The starting design was an antibody Fv, a heavy chain (HC) paired with a light chain (LC), set against large ribosomal subunit protein eL24. All structures and binding outcomes here were computed by a model, and none was measured.

Target: MEKRKCSFCGVAIEQGTGKLYARKDGTVFYFCSSKCQRNLNLGRIPRKVRWTEAGRKARGKAAK

Starting design: VH: EVKLVESGGGLVKPGGSLKLSCAASGFSVDDYIMSWVRQTADKRLEWVASIGMFGGLIYSGSVKGRFTISRDIARNILYLQMSSLRSEDTAMYYCARGSDLDGYFEHWGQGTLVTVSS VL: DVVVTQTPLSLPVSLGDQASISCRSSEVDDDSDEYTDVEWYLQKPGQSPKLLIYKSSDRFPGVPDRFSGSGSGTDFTLKISRVEAEDLGVYYCFDNLYGSWKFGGGTKLEIK

Here is the predicted structure of the unmutated complex.
């Protein structure tokens, strides 16, 4: 089975762990933790958050 | 086609209550962050409240404790229960749908007018 | 409290002019775990607002390429390279920093 990444923070999720949620249009979300699900549920955007994979990438590795 | 239709606005006295509805079509209301945004007569826009995909509730400081956002997933309707209304709550109230991960107000309804006046 | 300031409040133009609208947020928060960016909305006369720009610079699908957004930190700009009649209305920036969620006061783009 392919490794899946958390839809909020981008951390790899072991097969058979984490939470999976499907929207009615077929889009699938994976969460490594309740923290990440809660952040998405509150309307936070991953690329704006400093500690996510998307946030680090959006800043062009400025975190050196 | 995404469509949002607000209703329930009207004239109400200070201290009164009113419940707004937003009928949604073309998507399910629990698949996106849904919001109420209001526009006062001077054309200023103010975010009011949002409900997340999994039911997380968020309120602006100006309405917290007085307004309740909710939804009926089976009927695909977003609600705003307004209580303890004040004259500064007078505005056009818009329902708005967010995007997946990149924006908060991709689609807007036509609005419903709430007037709070003695 | 975050304050979002748009300038100018009114921008009279002739058709075909360039137009530039500024949006400034009062907060660059080193303690925040988020970076600020803005969305831009246009409300044409008699209509609801519509999303033009998100991520400070990305055009929403269907938005003409004469619209461009730029900026970072606390200072953001929307430019219109050649104003057309359908561009008239009120432009709003929205600071989407979590917990702040403030609109600017609006800029009315109107004919001289």

Positions are numbered sequentially along each chain, and residues without an HC or LC label belong to the target. HC CDR1 lay against R23 and K24, HC CDR2 covered N41, L42 and an aromatic patch of Y21, F29 and F31, and HC CDR3 reached from R23 to R47. The acidic LC CDR1 followed a basic target loop carrying R44, R47, K48 and R50.

For the first design, L to F at HC position 101, predicted binding was steady. The leucine had rested on P46, whereas the phenylalanine found no lasting partner, suggesting that this CDR3 contact was dispensable. The starting design remained the running best.

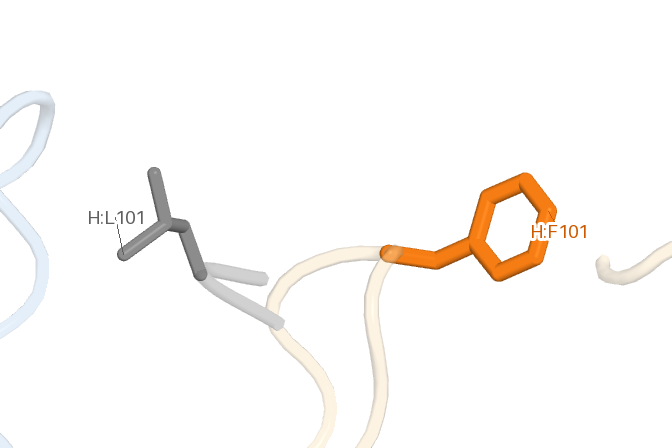
L to F at HC position 101, with the old side chain gray and the new one orange; target residues, blue when drawn, are out of range here. Dashes in these pictures mark polar contacts in a single prediction; the text counts only contacts that most of the models share.

With L to A at HC position 101, modelled binding stayed put. Alanine also let go of P46, and several HC contacts with R23 disappeared while HC F54 gained F29 and L40. Neither a larger nor a smaller side chain offered an advantage, so leucine stayed.

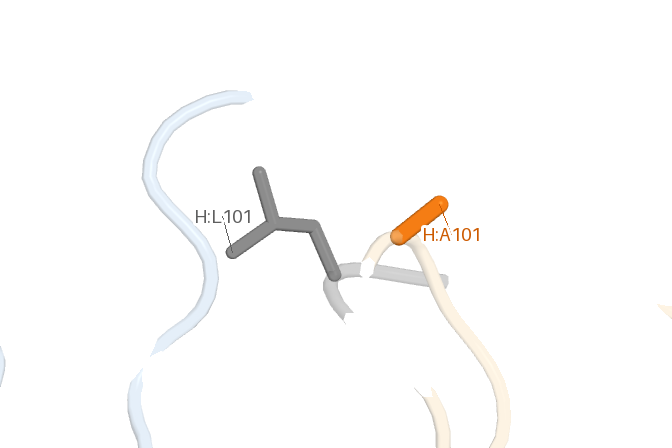
L to A at HC position 101, with no target residue near enough to draw.

Swapped into the running best, D to Q at HC position 100 and L to E at LC position 97 did not alter predicted binding. The glutamine traded a salt bridge with R23 for hydrogen bonds to the L40 and R44 backbone, while LC position 97 still only grazed K48. HC D102 lost its salt bridge with R47. Neither substitution was kept.

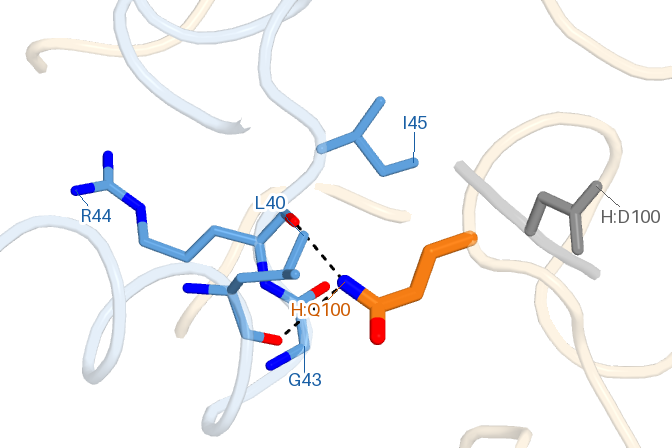
D to Q at HC position 100, with target L40, G43, R44 and I45.

For D to A at LC position 37, computed binding was lower. The aspartate had paired with R47, and the alanine design could not be placed reliably on the target. Removing negative charge beside the basic loop was a plausible cause, and the aspartate stayed.

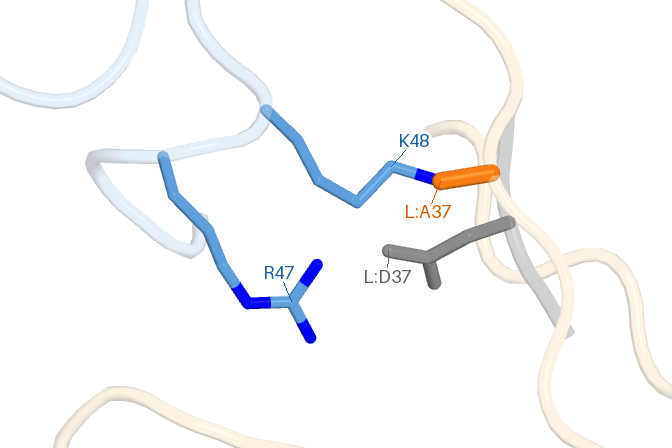
D to A at LC position 37, with target R47 and K48.

After K to Y at LC position 55, predicted binding held level. Tyrosine removed a positive charge close to R47 and lay against both I45 and R47. However, R47 exchanged its salt bridge with LC D37 for one with LC D58, perhaps leaving little net gain. The running best was unchanged.

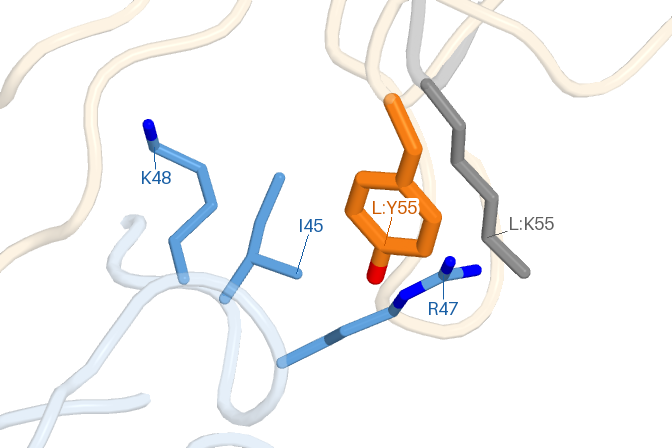
K to Y at LC position 55, with target I45, R47 and K48.

Introducing L to K at HC position 57 did not shift modelled binding. Both side chains merely brushed L42, so this CDR2 position appeared to contribute little, and leucine was retained.

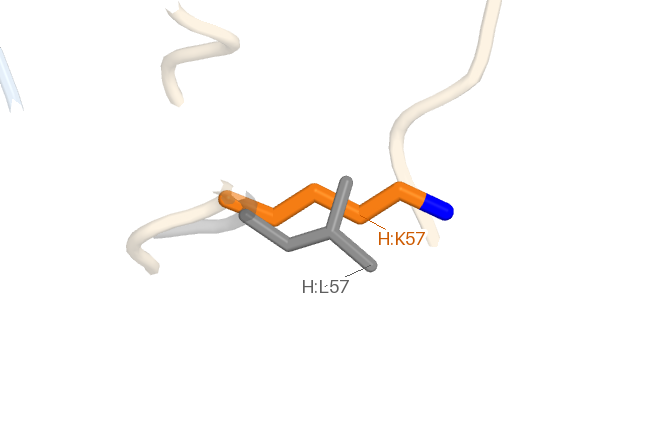
L to K at HC position 57, with no target residue within drawing range.

For S to N at HC position 28 together with L to V at HC position 57, expected binding was about the same. Asparagine touched K24 more lightly than serine had, and valine stayed at the fringe of L42. Both positions seemed tolerant, and neither substitution was adopted.

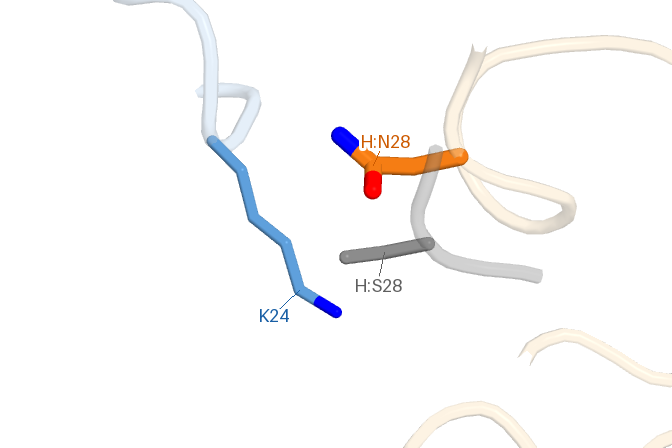
S to N at HC position 28, with target K24.

With I to F at HC position 33, predicted binding went up. Isoleucine had scarcely reached G43, but the ring settled against it. Glycine has no side chain, so its exposed backbone probably suited a broad, flat partner. HC D102 also gained close contact with R47. This design became the running best.

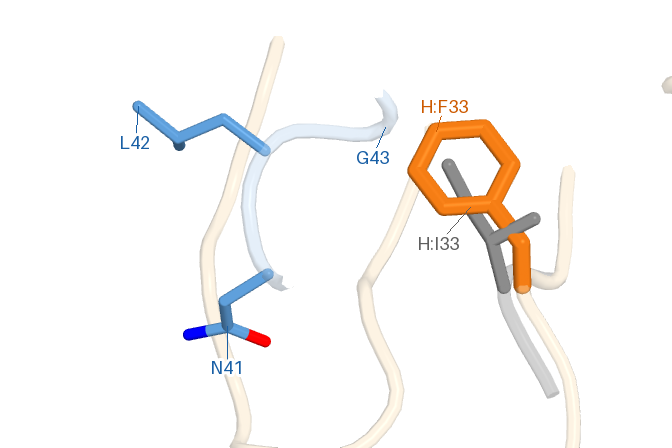
I to F at HC position 33, with target N41, L42 and G43.

Placed in the new running best, E to D at LC position 34 left computed binding unchanged. The shorter acid kept the salt bridge with K48 but lost R44 and V49. A new hydrogen bond from LC Y35 to R47 may have compensated. Glutamate was retained.

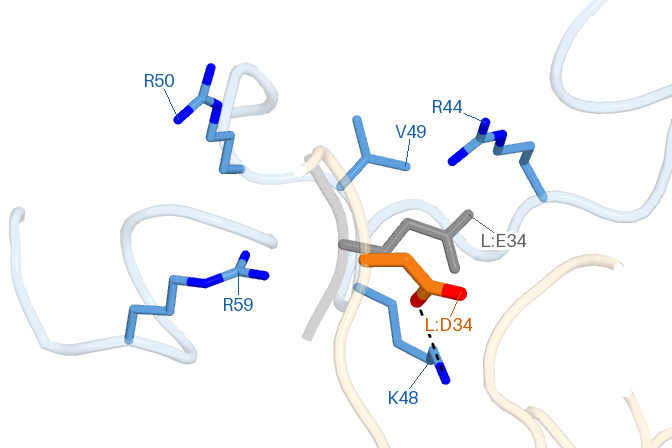
E to D at LC position 34, with target R44, K48, V49, R50 and R59.

For I to Q at HC position 58, predicted binding was higher. Glutamine preserved the packing against L42 and added a hydrogen bond to its backbone, which isoleucine's hydrocarbon side chain could not supply. That bond likely explained the gain, and the substitution was carried forward.

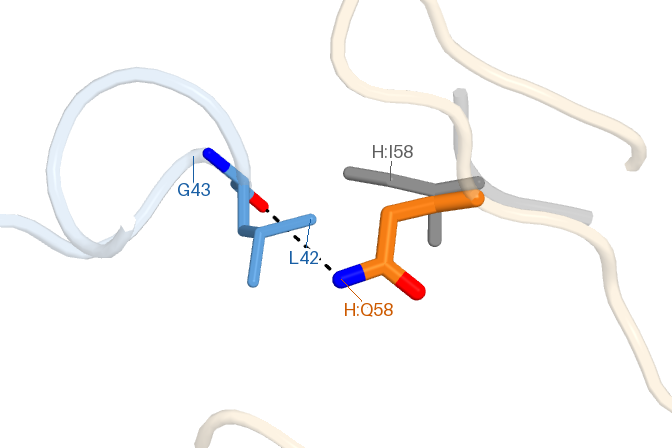
I to Q at HC position 58, with target L42 and G43.

With W to R at LC position 101, modelled binding rose. Tryptophan had leaned on G43, whereas arginine donated a hydrogen bond to the L42 backbone. HC Y104 lost its hold on G43 and I45, but HC D102 gained a backbone hydrogen bond to R47 and LC D37 a salt bridge with K48. The benefit may therefore have been partly indirect. The arginine joined the running best.

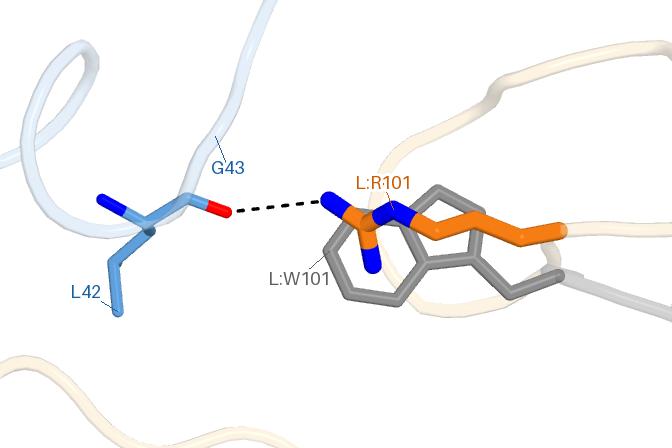
W to R at LC position 101, with target L42 and G43.

Swapped into that design, D to R at HC position 102 severely impaired predicted binding. Aspartate had held R47 through a salt bridge and a backbone hydrogen bond, while arginine made no stable contact. Neighbouring contacts with R23 and P46 vanished too. Because an earlier design had tolerated losing the R47 bridge, repulsion or added bulk probably contributed. The substitution was dropped.

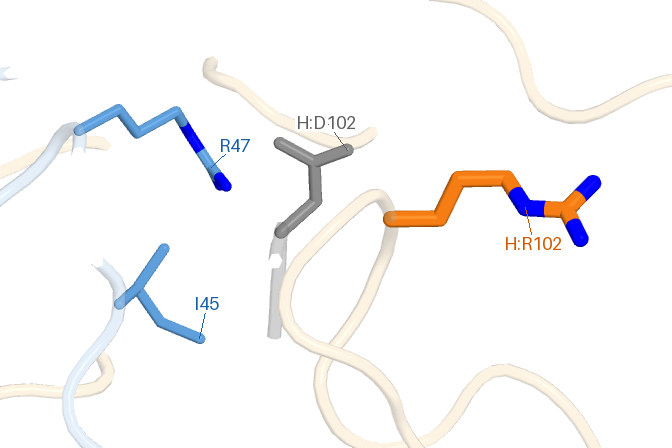
D to R at HC position 102, with target I45 and R47.

For D to F at LC position 37, computed binding was far lower. The phenylalanine touched K48 and A58 and kept the backbone hydrogen bond to K48, but the salt bridges with R47 and K48 were gone. Together with the alanine result, this suggested that packing could not replace charge here. Aspartate again stayed.

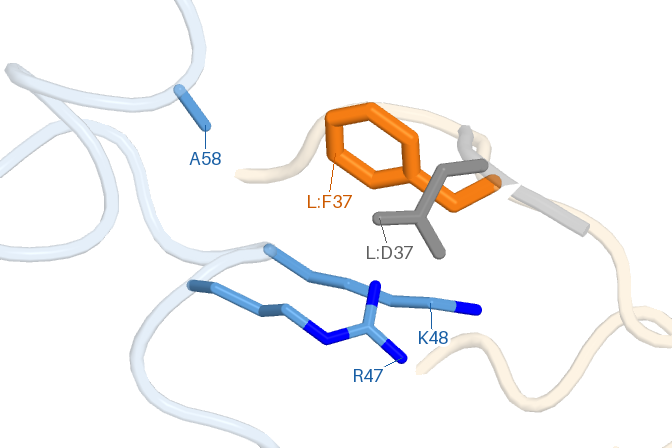
D to F at LC position 37, with target R47, K48 and A58.

With Q to I at HC position 58 and E to Y at LC position 34, predicted binding fell sharply. The pair removed the amide that bonded to the L42 backbone and the acid that paired with R44. No dependable pose emerged, and the loss could not be assigned to either substitution alone. Both were discarded.

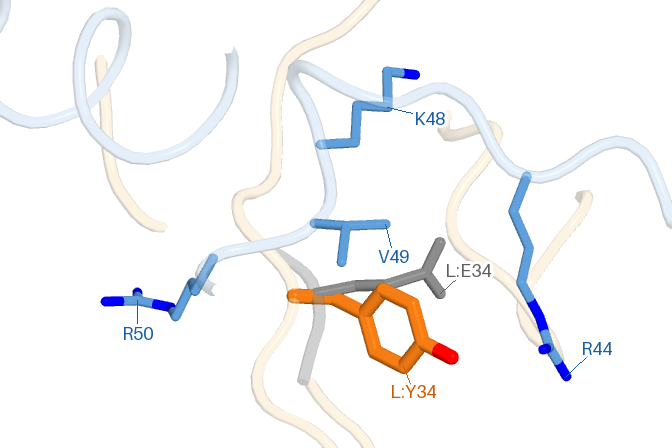
E to Y at LC position 34, with target R44, K48, V49 and R50.

Added to the running best, D to E at HC position 31 and G to A at HC position 56 boosted modelled binding. Glutamate kept the contacts with R23 and the K24 backbone, although K24 lost its salt bridges with HC positions 30 and 31. Alanine retained the backbone hydrogen bond to N41 and added packing there, while HC M53 gained L40. A closer CDR2 fit may have outweighed the losses, but neither substitution was tried alone. Both were kept.

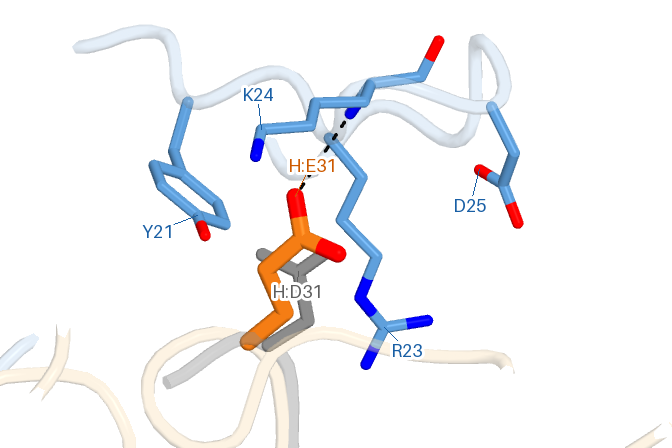
D to E at HC position 31, with target Y21, R23, K24 and D25.

That design was the best overall, with a confidently modelled interface and far better predicted binding than the start. It carried HC E31, HC F33, HC A56, HC Q58 and LC R101.

Final design: VH: EVKLVESGGGLVKPGGSLKLSCAASGFSVDEYFMSWVRQTADKRLEWVASIGMFGALQYSGSVKGRFTISRDIARNILYLQMSSLRSEDTAMYYCARGSDLDGYFEHWGQGTLVTVSS VL: DVVVTQTPLSLPVSLGDQASISCRSSEVDDDSDEYTDVEWYLQKPGQSPKLLIYKSSDRFPGVPDRFSGSGSGTDFTLKISRVEAEDLGVYYCFDNLYGSRKFGGGTKLEIK

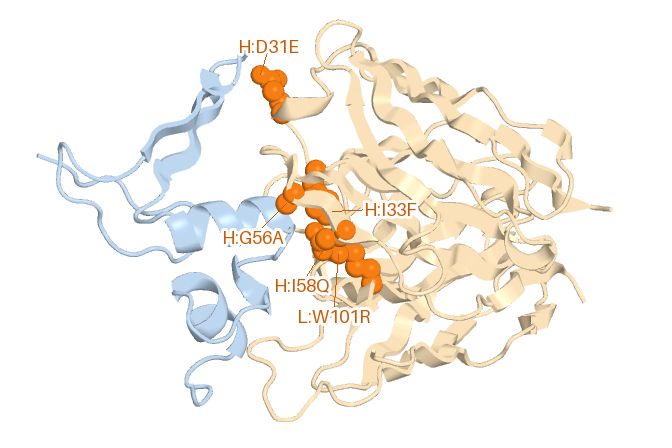
The final complex, with the target pale blue, the binder pale orange and the substituted side chains as orange spheres.

Taken together, the predictions favored acids facing the target's basic loop, above all LC D37 and HC D102 around R47 and K48, with LC D33 and LC E34 meeting R44. At L42 and G43 they favored an aromatic ring at HC position 33 and long hydrogen bond donors at HC position 58 and LC position 101. HC M53 and HC F54 covered the aromatic patch and LC Y35 lay along K48 and R50, though these were never varied. HC E31 and HC A56 were favored as a pair, beside R23 and N41 respectively.

The substitutions tried at HC positions 28, 57 and 101 made little predicted difference. The changes to avoid were a nonpolar residue at LC position 37, a positive charge at HC position 102, and the combined loss of the amide at HC position 58 and the acid at LC position 34.